Nanobody variants against an Arabidopsis RNA cyclase-like protein

The target was the probable RNA 3'-terminal phosphate cyclase-like protein of Arabidopsis thaliana, and the binder was a 118-residue nanobody.

Target sequence: MVMMKKMKGSQSFRQRLLLSTLSSTPISIDEIRADETIPGLRPHEVNLLRLLEIVTDDAVVDINETGTRLKYKPGTIVGGKNLVHSCSLSRSIGYYLEPLLLLGLFGKKPLSIRLKGITNDPRDASVDTFRSTTLNIIKRFGVPAEDLELKIEARGVAPNGGGEVLLTVPNIKTLSAVHWVEEGMVKKIRGTTFSTRVTSDFEHSMRFAARGIFNNLLPDVHIFQDHRAGAQAGKSPGYGISLAAETTTGCFISADTTVSCERPDETGELDVEKKERSPAEDTGVEVASWLLQEIEKGGVVDSTHQGLLFLLCALSEQDVSKVRVGTLSPYAVETLRNIKEFLGVKFAIKPDPLTGTVILKCTGSGLINLSRKLS

Starting nanobody: EVQLVESGGGLVQPGRSLTLSCAASGFTFSSYALGWYRQAPGKQRELVAAISNGATGYADSVKGRFTISRDNAKNSIYLQMNSLRPEDTALYYCARGRKYYVVYMDVWGQGTQVTVSS

Here is the predicted structure of the unmutated complex.
Amino acid sequence: MVMMKKMKGSQSFRQRLLLSTLSSTPISIDEIRADETIPGLRPHEVNLLRLLEIVTDDAVVDINETGTRLKYKPGTIVGGKNLVHSCSLSRSIGYYLEPLLLLGLFGKKPLSIRLKGITNDPRDASVDTFRSTTLNIIKRFGVPAEDLELKIEARGVAPNGGGEVLLTVPNIKTLSAVHWVEEGMVKKIRGTTFSTRVTSDFEHSMRFAARGIFNNLLPDVHIFQDHRAGAQAGKSPGYGISLAAETTTGCFISADTTVSCERPDETGELDVEKKERSPAEDTGVEVASWLLQEIEKGGVVDSTHQGLLFLLCALSEQDVSKVRVGTLSPYAVETLRNIKEFLGVKFAIKPDPLTGTVILKCTGSGLINLSRKLS
Amino acid sequence: EVQLVESGGGLVQPGRSLTLSCAASGFTFSSYALGWYRQAPGKQRELVAAISNGATGYADSVKGRFTISRDNAKNSIYLQMNSLRPEDTALYYCARGRKYYVVYMDVWGQGTQVTVSS
Repeated sequence: MVMMKKMKGSQSFRQRLLLSTLSSTPISIDEIRADETIPGLRPHEVNLLRLLEIVTDDAVVDINETGTRLKYKPGTIVGGKNLVHSCSLSRSIGYYLEPLLLLGLFGKKPLSIRLKGITNDPRDASVDTFRSTTLNIIKRFGVPAEDLELKIEARGVAPNGGGEVLLTVPNIKTLSAVHWVEEGMVKKIRGTTFSTRVTSDFEHSMRFAARGIFNNLLPDVHIFQDHRAGAQAGKSPGYGISLAAETTTGCFISADTTVSCERPDETGELDVEKKERSPAEDTGVEVASWLLQEIEKGGVVDSTHQGLLFLLCALSEQDVSKVRVGTLSPYAVETLRNIKEFLGVKFAIKPDPLTGTVILKCTGSGLINLSRKLS
Repeated sequence: EVQLVESGGGLVQPGRSLTLSCAASGFTFSSYALGWYRQAPGKQRELVAAISNGATGYADSVKGRFTISRDNAKNSIYLQMNSLRPEDTALYYCARGRKYYVVYMDVWGQGTQVTVSS
């Protein structure tokens, strides 16, 4: 008798699939956008299911004709090398990277997979943020640093993508519990600008504007330019900036954005005089200001990484993890609910009114990779 | 009125210790970083140590020898300086800065002189 966890709606789709697969819990999701003009699963959600079929064995995916109902029986996480996946262009590669990073850790074999699509998009964390911040968060839970890597082979932005990354994830036996409450002080800021099929002058403008803000805060600021041409520039014009602050205790706080050109690429240049567009200088100021806001919230991670932090704590060995974060976002609260529902892990939450931060504690579920192979 | 008042400077011999104090007033102590800078003659002002909430930061030249601390009840910070060297001779400033930053400060004290010589 197969017991399926019954769920409704489109919310938390990525996390529901991730947690279903990690906990070996079959799920049935009904009423997926059933009331909308275009009902059912979106292209990126179907594409995530295809990715799961690539990295697992014996997964069963049953979608009704309208896409409003999904029955998912998770397979065994295998991993492997020489894998290739073309991501849907309705979301960025970053949509897929977060679940894939966690799944790869618990695979039978190490994961090496090439992901094709959009590398930079404002709806998801950029591949730059994954490299600068996300991987460092994961490494604190006992993951070997040299085997966890993301290489940016080509950049691509909406609408046509054409980017490519190579992700390498070691398979591990367990994640370590953490005691991570010390934020430290900001000691340096690093960043990357990029440009594809536009003048590299946009990168200079974003870098100059961001440095103008940071030069009044600290001296150790370095923002690298990454102008891509030819095959590495993808298929659409765009530019963007990713920023990360590193603290004295090794915390990373990040912010990024991307500007994609909605106009046809008639000349390869953008009209920065248009009032409806964010000029490159304004983009640089906006991301720099967002980074400063994330830093001022406190905590060992930025607000967009709270969910990942809690997932890692909940998946870790049966020992106590204790972490400090800024004000919990609605998404972070939803993540805690999904963790409890799938893993049975409950977090103790204690606000710290003197600092304006929040301490969370849990005993990890003790997920062990029993199928792990060391080669 | 925002004020930072330093005390505890003086003349000391190499290898000895000194404690600097900084009394703060006119602002919410927990909303800011506080720290110590120093300036030797002919040199740029440099960070020595900073504290924000419980987070600390130190210049490499003083790590292991100097300790910054705070007393929230007295709205004060302290710099315990051990194993003093002649190159520690400087005018030491208490400063207030943006929360979580170790470098830029927006309010400065008048400074207290520390001289390390035989």

The site on the target took in the Glu182 to Val186 loop, the stretch from Asn215 to Pro219, a helix bearing Leu292, Ile295 and Glu296, and loops around Thr248 and Thr355. Numbering is sequential along each chain and follows no antibody scheme. All structures and outcomes were computed, and none was measured. Each mutant was compared with the template, the best design up to that point.

1. Changing asparagine 53 to serine and tyrosine 104 to tryptophan in the starting nanobody seemed, by prediction, unfavorable to binding. The changes lay in CDR2 and CDR3 respectively. Neither design could be placed reliably on the target, so contacts offered no explanation, and the start remained the template.

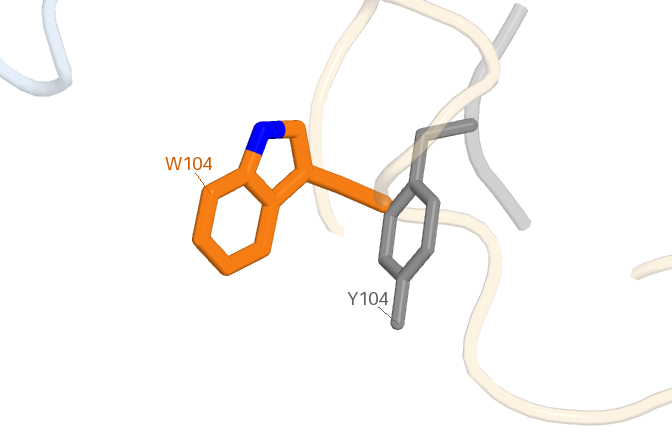
Tyrosine 104 to tryptophan, old binder overlaid on the new pose, with the old side chain gray, the new one orange and no target residue (otherwise blue) near enough to draw. Only one of the repeated predictions is pictured each time, with dashes for its possible hydrogen bonds; a bond that most other predictions lack is treated as absent in the text.

2. Isoleucine 51 to asparagine with threonine 56 to tryptophan, both in CDR2, was flagged for a possible loss of predicted affinity. Again there was no trustworthy binding mode to interpret, and neither change was kept.

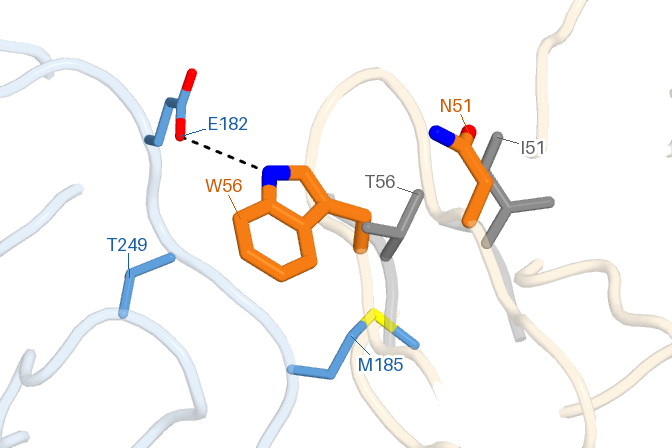
Threonine 56 to tryptophan and isoleucine 51 to asparagine, with target Glu182, Met185 and Thr249.

3. Introducing asparagine 53 to glycine and glycine 57 to isoleucine into CDR2 greatly raised predicted affinity. The nanobody now took up a defined position, with Ile57 against target Met185 and Thr248, and Gly53 just grazing target Thr355. Added hydrophobic surface at 57 and reduced bulk at 53 may both have helped. This mutant became the template.

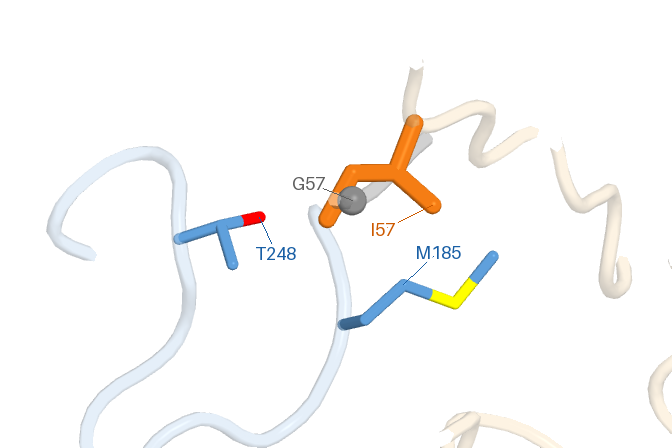
Glycine 57 to isoleucine, with target Met185 and Thr248.

4. For glycine 53 to threonine, the direction of predicted binding was sharply downward. Glycine had lain at the edge of target Thr355, whereas threonine left the whole complex uncertain. I inferred that this part of CDR2 had little room for a side chain, or needed glycine's backbone freedom. Gly53 stayed.

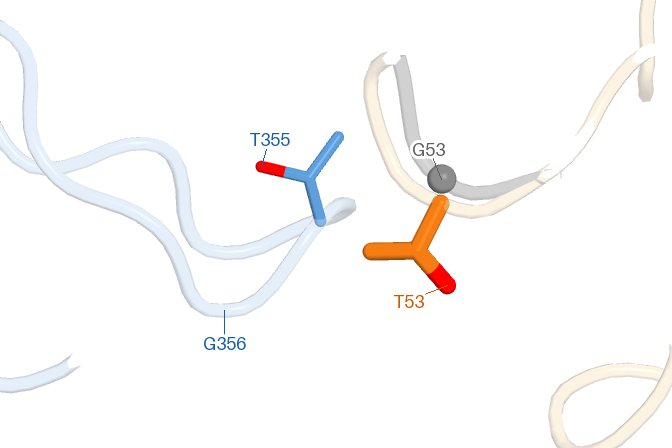
Glycine 53 to threonine, with target Thr355 and Gly356.

5. Glycine 53 to asparagine with tyrosine 100 to tryptophan appeared strongly unfavorable to modelled binding. In the template's CDR3, Tyr100 hydrogen-bonded to target Glu183, lay against Ile295, Glu296 and Gly298, and paired its backbone with that of Val186. The mutant had no dependable placement and was dropped. An indole may have fitted poorly, but losing Gly53 could have sufficed.

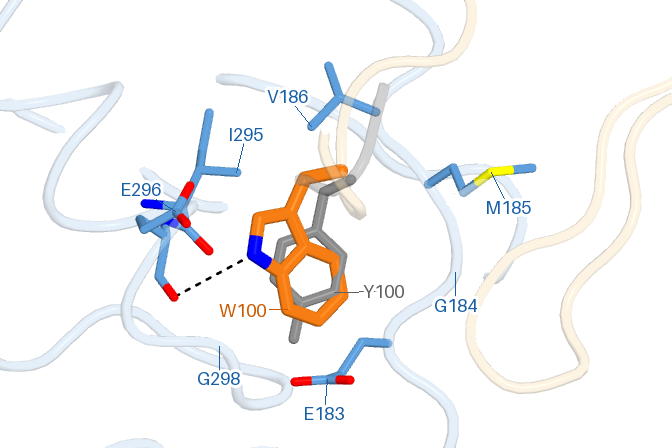
Tyrosine 100 to tryptophan, with target Glu183 to Val186, Ile295, Glu296 and Gly298.

6. Isoleucine 51 to threonine with glycine 53 to asparagine pointed to a large loss of computed affinity. Ile51 had only brushed target Met185, yet no convincing complex remained. Suspicion again fell on replacing the glycine, although the changes were not separated. The template stood.

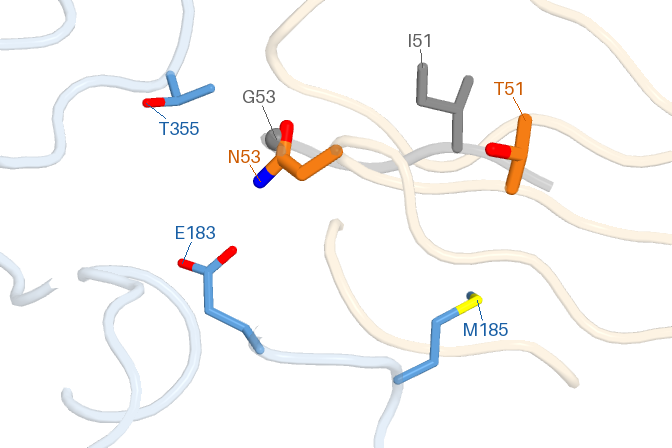
Glycine 53 to asparagine and isoleucine 51 to threonine, with target Glu183, Met185 and Thr355.

7. Introducing alanine 55 to serine and valine 103 to aspartate raised expected affinity. In CDR2, Ala55 had rested on target Gly184 and Met185; the serine hydroxyl hydrogen-bonded to the backbone of Glu183 and Gly184. In CDR3, Asp103 kept valine's contact with target Pro219 and added Leu218. Hydrogen bonds also appeared from the binder's Gly54 backbone to target Glu183, and from binder Lys99 to the target's Thr355 backbone. Both changes were carried forward.

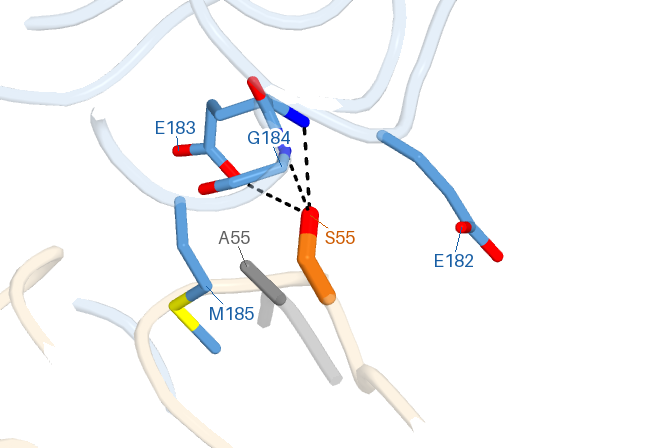
Alanine 55 to serine, with target Glu182 to Met185.

8. For tyrosine 101 to leucine in CDR3, predicted binding showed no clear movement. The ring had touched target Val186, Leu217 and Ile295, while the smaller leucine reached only Val186. Gains elsewhere, including a salt bridge from binder Arg98 to target Glu296, may have compensated. The template kept its tyrosine.

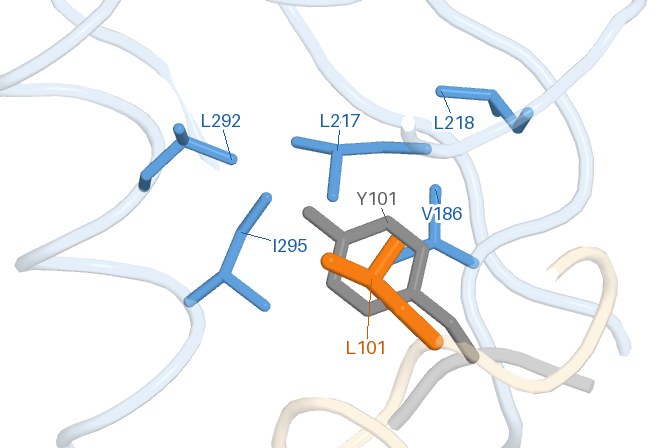
Tyrosine 101 to leucine, with target Val186, Leu217, Leu218, Leu292 and Ile295.

9. Arginine 98 to glutamate, also in CDR3, looked highly unfavorable to predicted binding. Arginine had made only glancing contact with target Leu217, Leu292 and Glu296, but with glutamate the nanobody's position became uncertain. Such light contacts hardly explained the loss; repulsion from Glu296 was one possibility. Arg98 was retained.

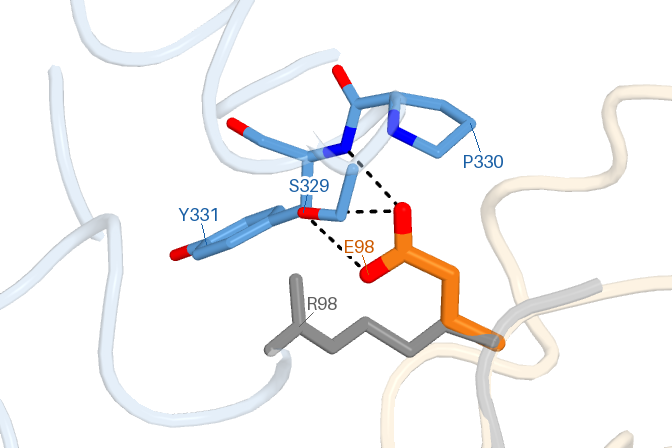
Arginine 98 to glutamate, old binder overlaid on the new pose, with target Ser329, Pro330 and Tyr331.

10. Tyrosine 101 to glutamate was flagged for a steep drop in modelled affinity. Tyrosine's neighbors on the target, Val186, Leu217 and Ile295, were all hydrophobic, and burying a carboxylate among them would presumably be costly. No reliable complex emerged, and the change was discarded.

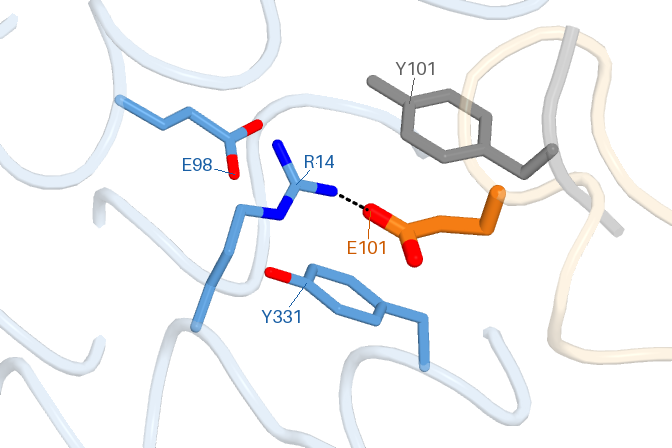
Tyrosine 101 to glutamate, old binder overlaid on the new pose, with target Arg14, Glu98 and Tyr331.

11. Introducing tyrosine 101 to phenylalanine increased predicted affinity. The ring kept its contacts with target Val186, Leu217 and Ile295 and added Leu292, against which binder Arg98 now also settled. Shedding the hydroxyl probably suited this nonpolar patch while preserving the reach that leucine lacked. This became the template.

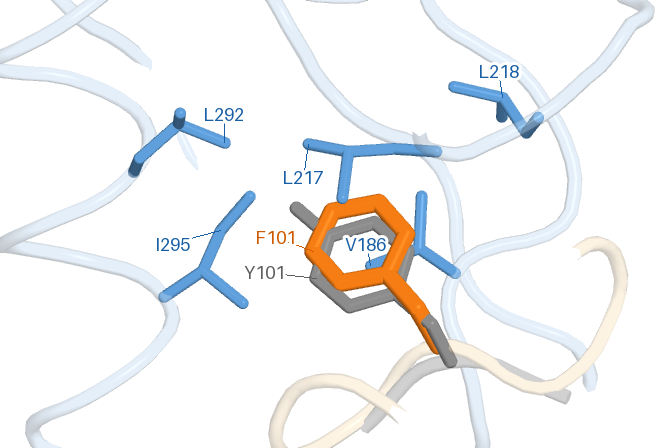
Tyrosine 101 to phenylalanine, with target Val186, Leu217, Leu218, Leu292 and Ile295.

12. With aspartate 103 to valine, computed binding stayed about level. Both side chains lay against target Leu218 and Pro219, so the charge seemed dispensable. That suggested Ser55 had supplied most of the gain in mutant 7. The template kept Asp103.

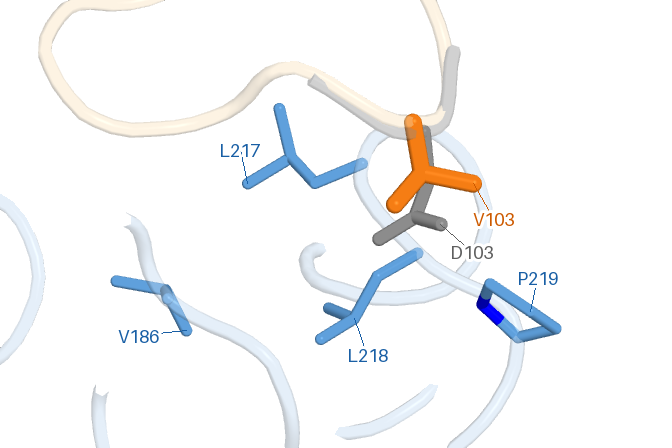
Aspartate 103 to valine, with target Val186, Leu217, Leu218 and Pro219.

13. Arginine 98 to tyrosine seemed inconsequential for predicted binding. The ring covered target Leu217 and Leu292 as arginine had, while contacts elsewhere were both gained and lost. A positive charge was apparently not essential here. The template was unchanged.

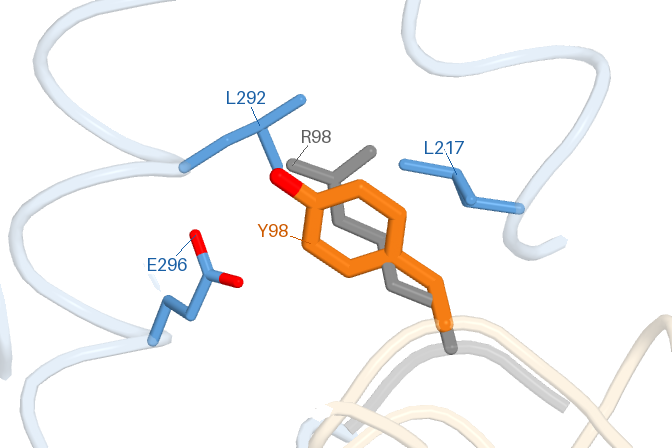
Arginine 98 to tyrosine, with target Leu217, Leu292 and Glu296.

14. Phenylalanine 101 to tyrosine with tyrosine 104 to tryptophan signalled a large loss of predicted affinity. Position 101 gave up target Leu292. Tyr104 had stretched along target Asn215 to Pro219, whereas tryptophan met only Asn216. Tyrosine at 101 had already ranked below phenylalanine, and the bulkier indole probably added to the cost. Neither change was kept.

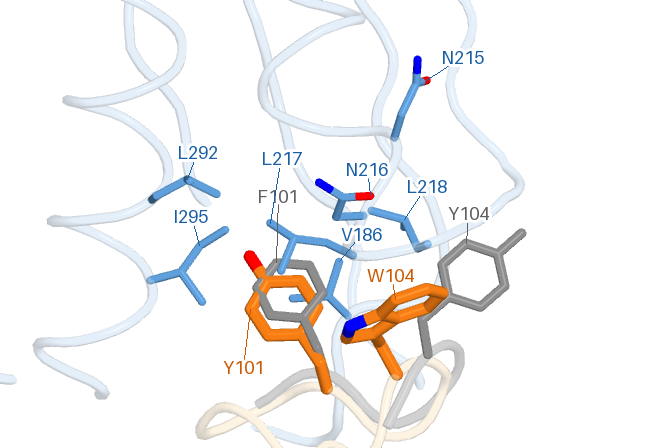
Phenylalanine 101 to tyrosine and tyrosine 104 to tryptophan, with target Val186, Asn215 to Leu218, Leu292 and Ile295.

The best design overall was mutant 11, which ranked far above the start and had a confidently predicted interface. It differed from the start by Gly53, Ser55, Ile57, Phe101 and Asp103.

Final nanobody: EVQLVESGGGLVQPGRSLTLSCAASGFTFSSYALGWYRQAPGKQRELVAAISGGSTIYADSVKGRFTISRDNAKNSIYLQMNSLRPEDTALYYCARGRKYFVDYMDVWGQGTQVTVSS

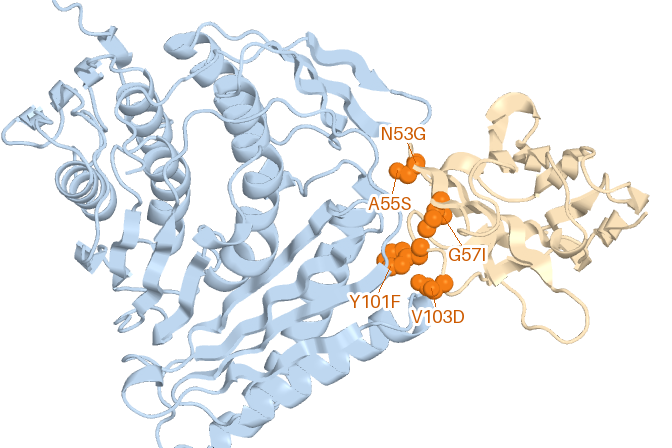
The final complex, target pale blue and binder pale orange, with side chains that differ from the start as orange spheres.

The predictions favored an aromatic CDR3: Tyr100 hydrogen-bonding to target Glu183, Phe101 in the hydrophobic patch of target Val186, Leu217, Leu292 and Ile295, and Tyr104 along target Asn215 to Pro219. In CDR2 they favored glycine at 53 and, less directly shown, a small hydrogen-bonding side chain at 55 and a hydrophobic one at 57 against target Met185. Binder position 98 accepted arginine or tyrosine, and 103 aspartate or valine. They argued against replacing Gly53, against glutamate at 98 or 101 and, on the evidence of paired changes only, against tryptophan at 100 or 104.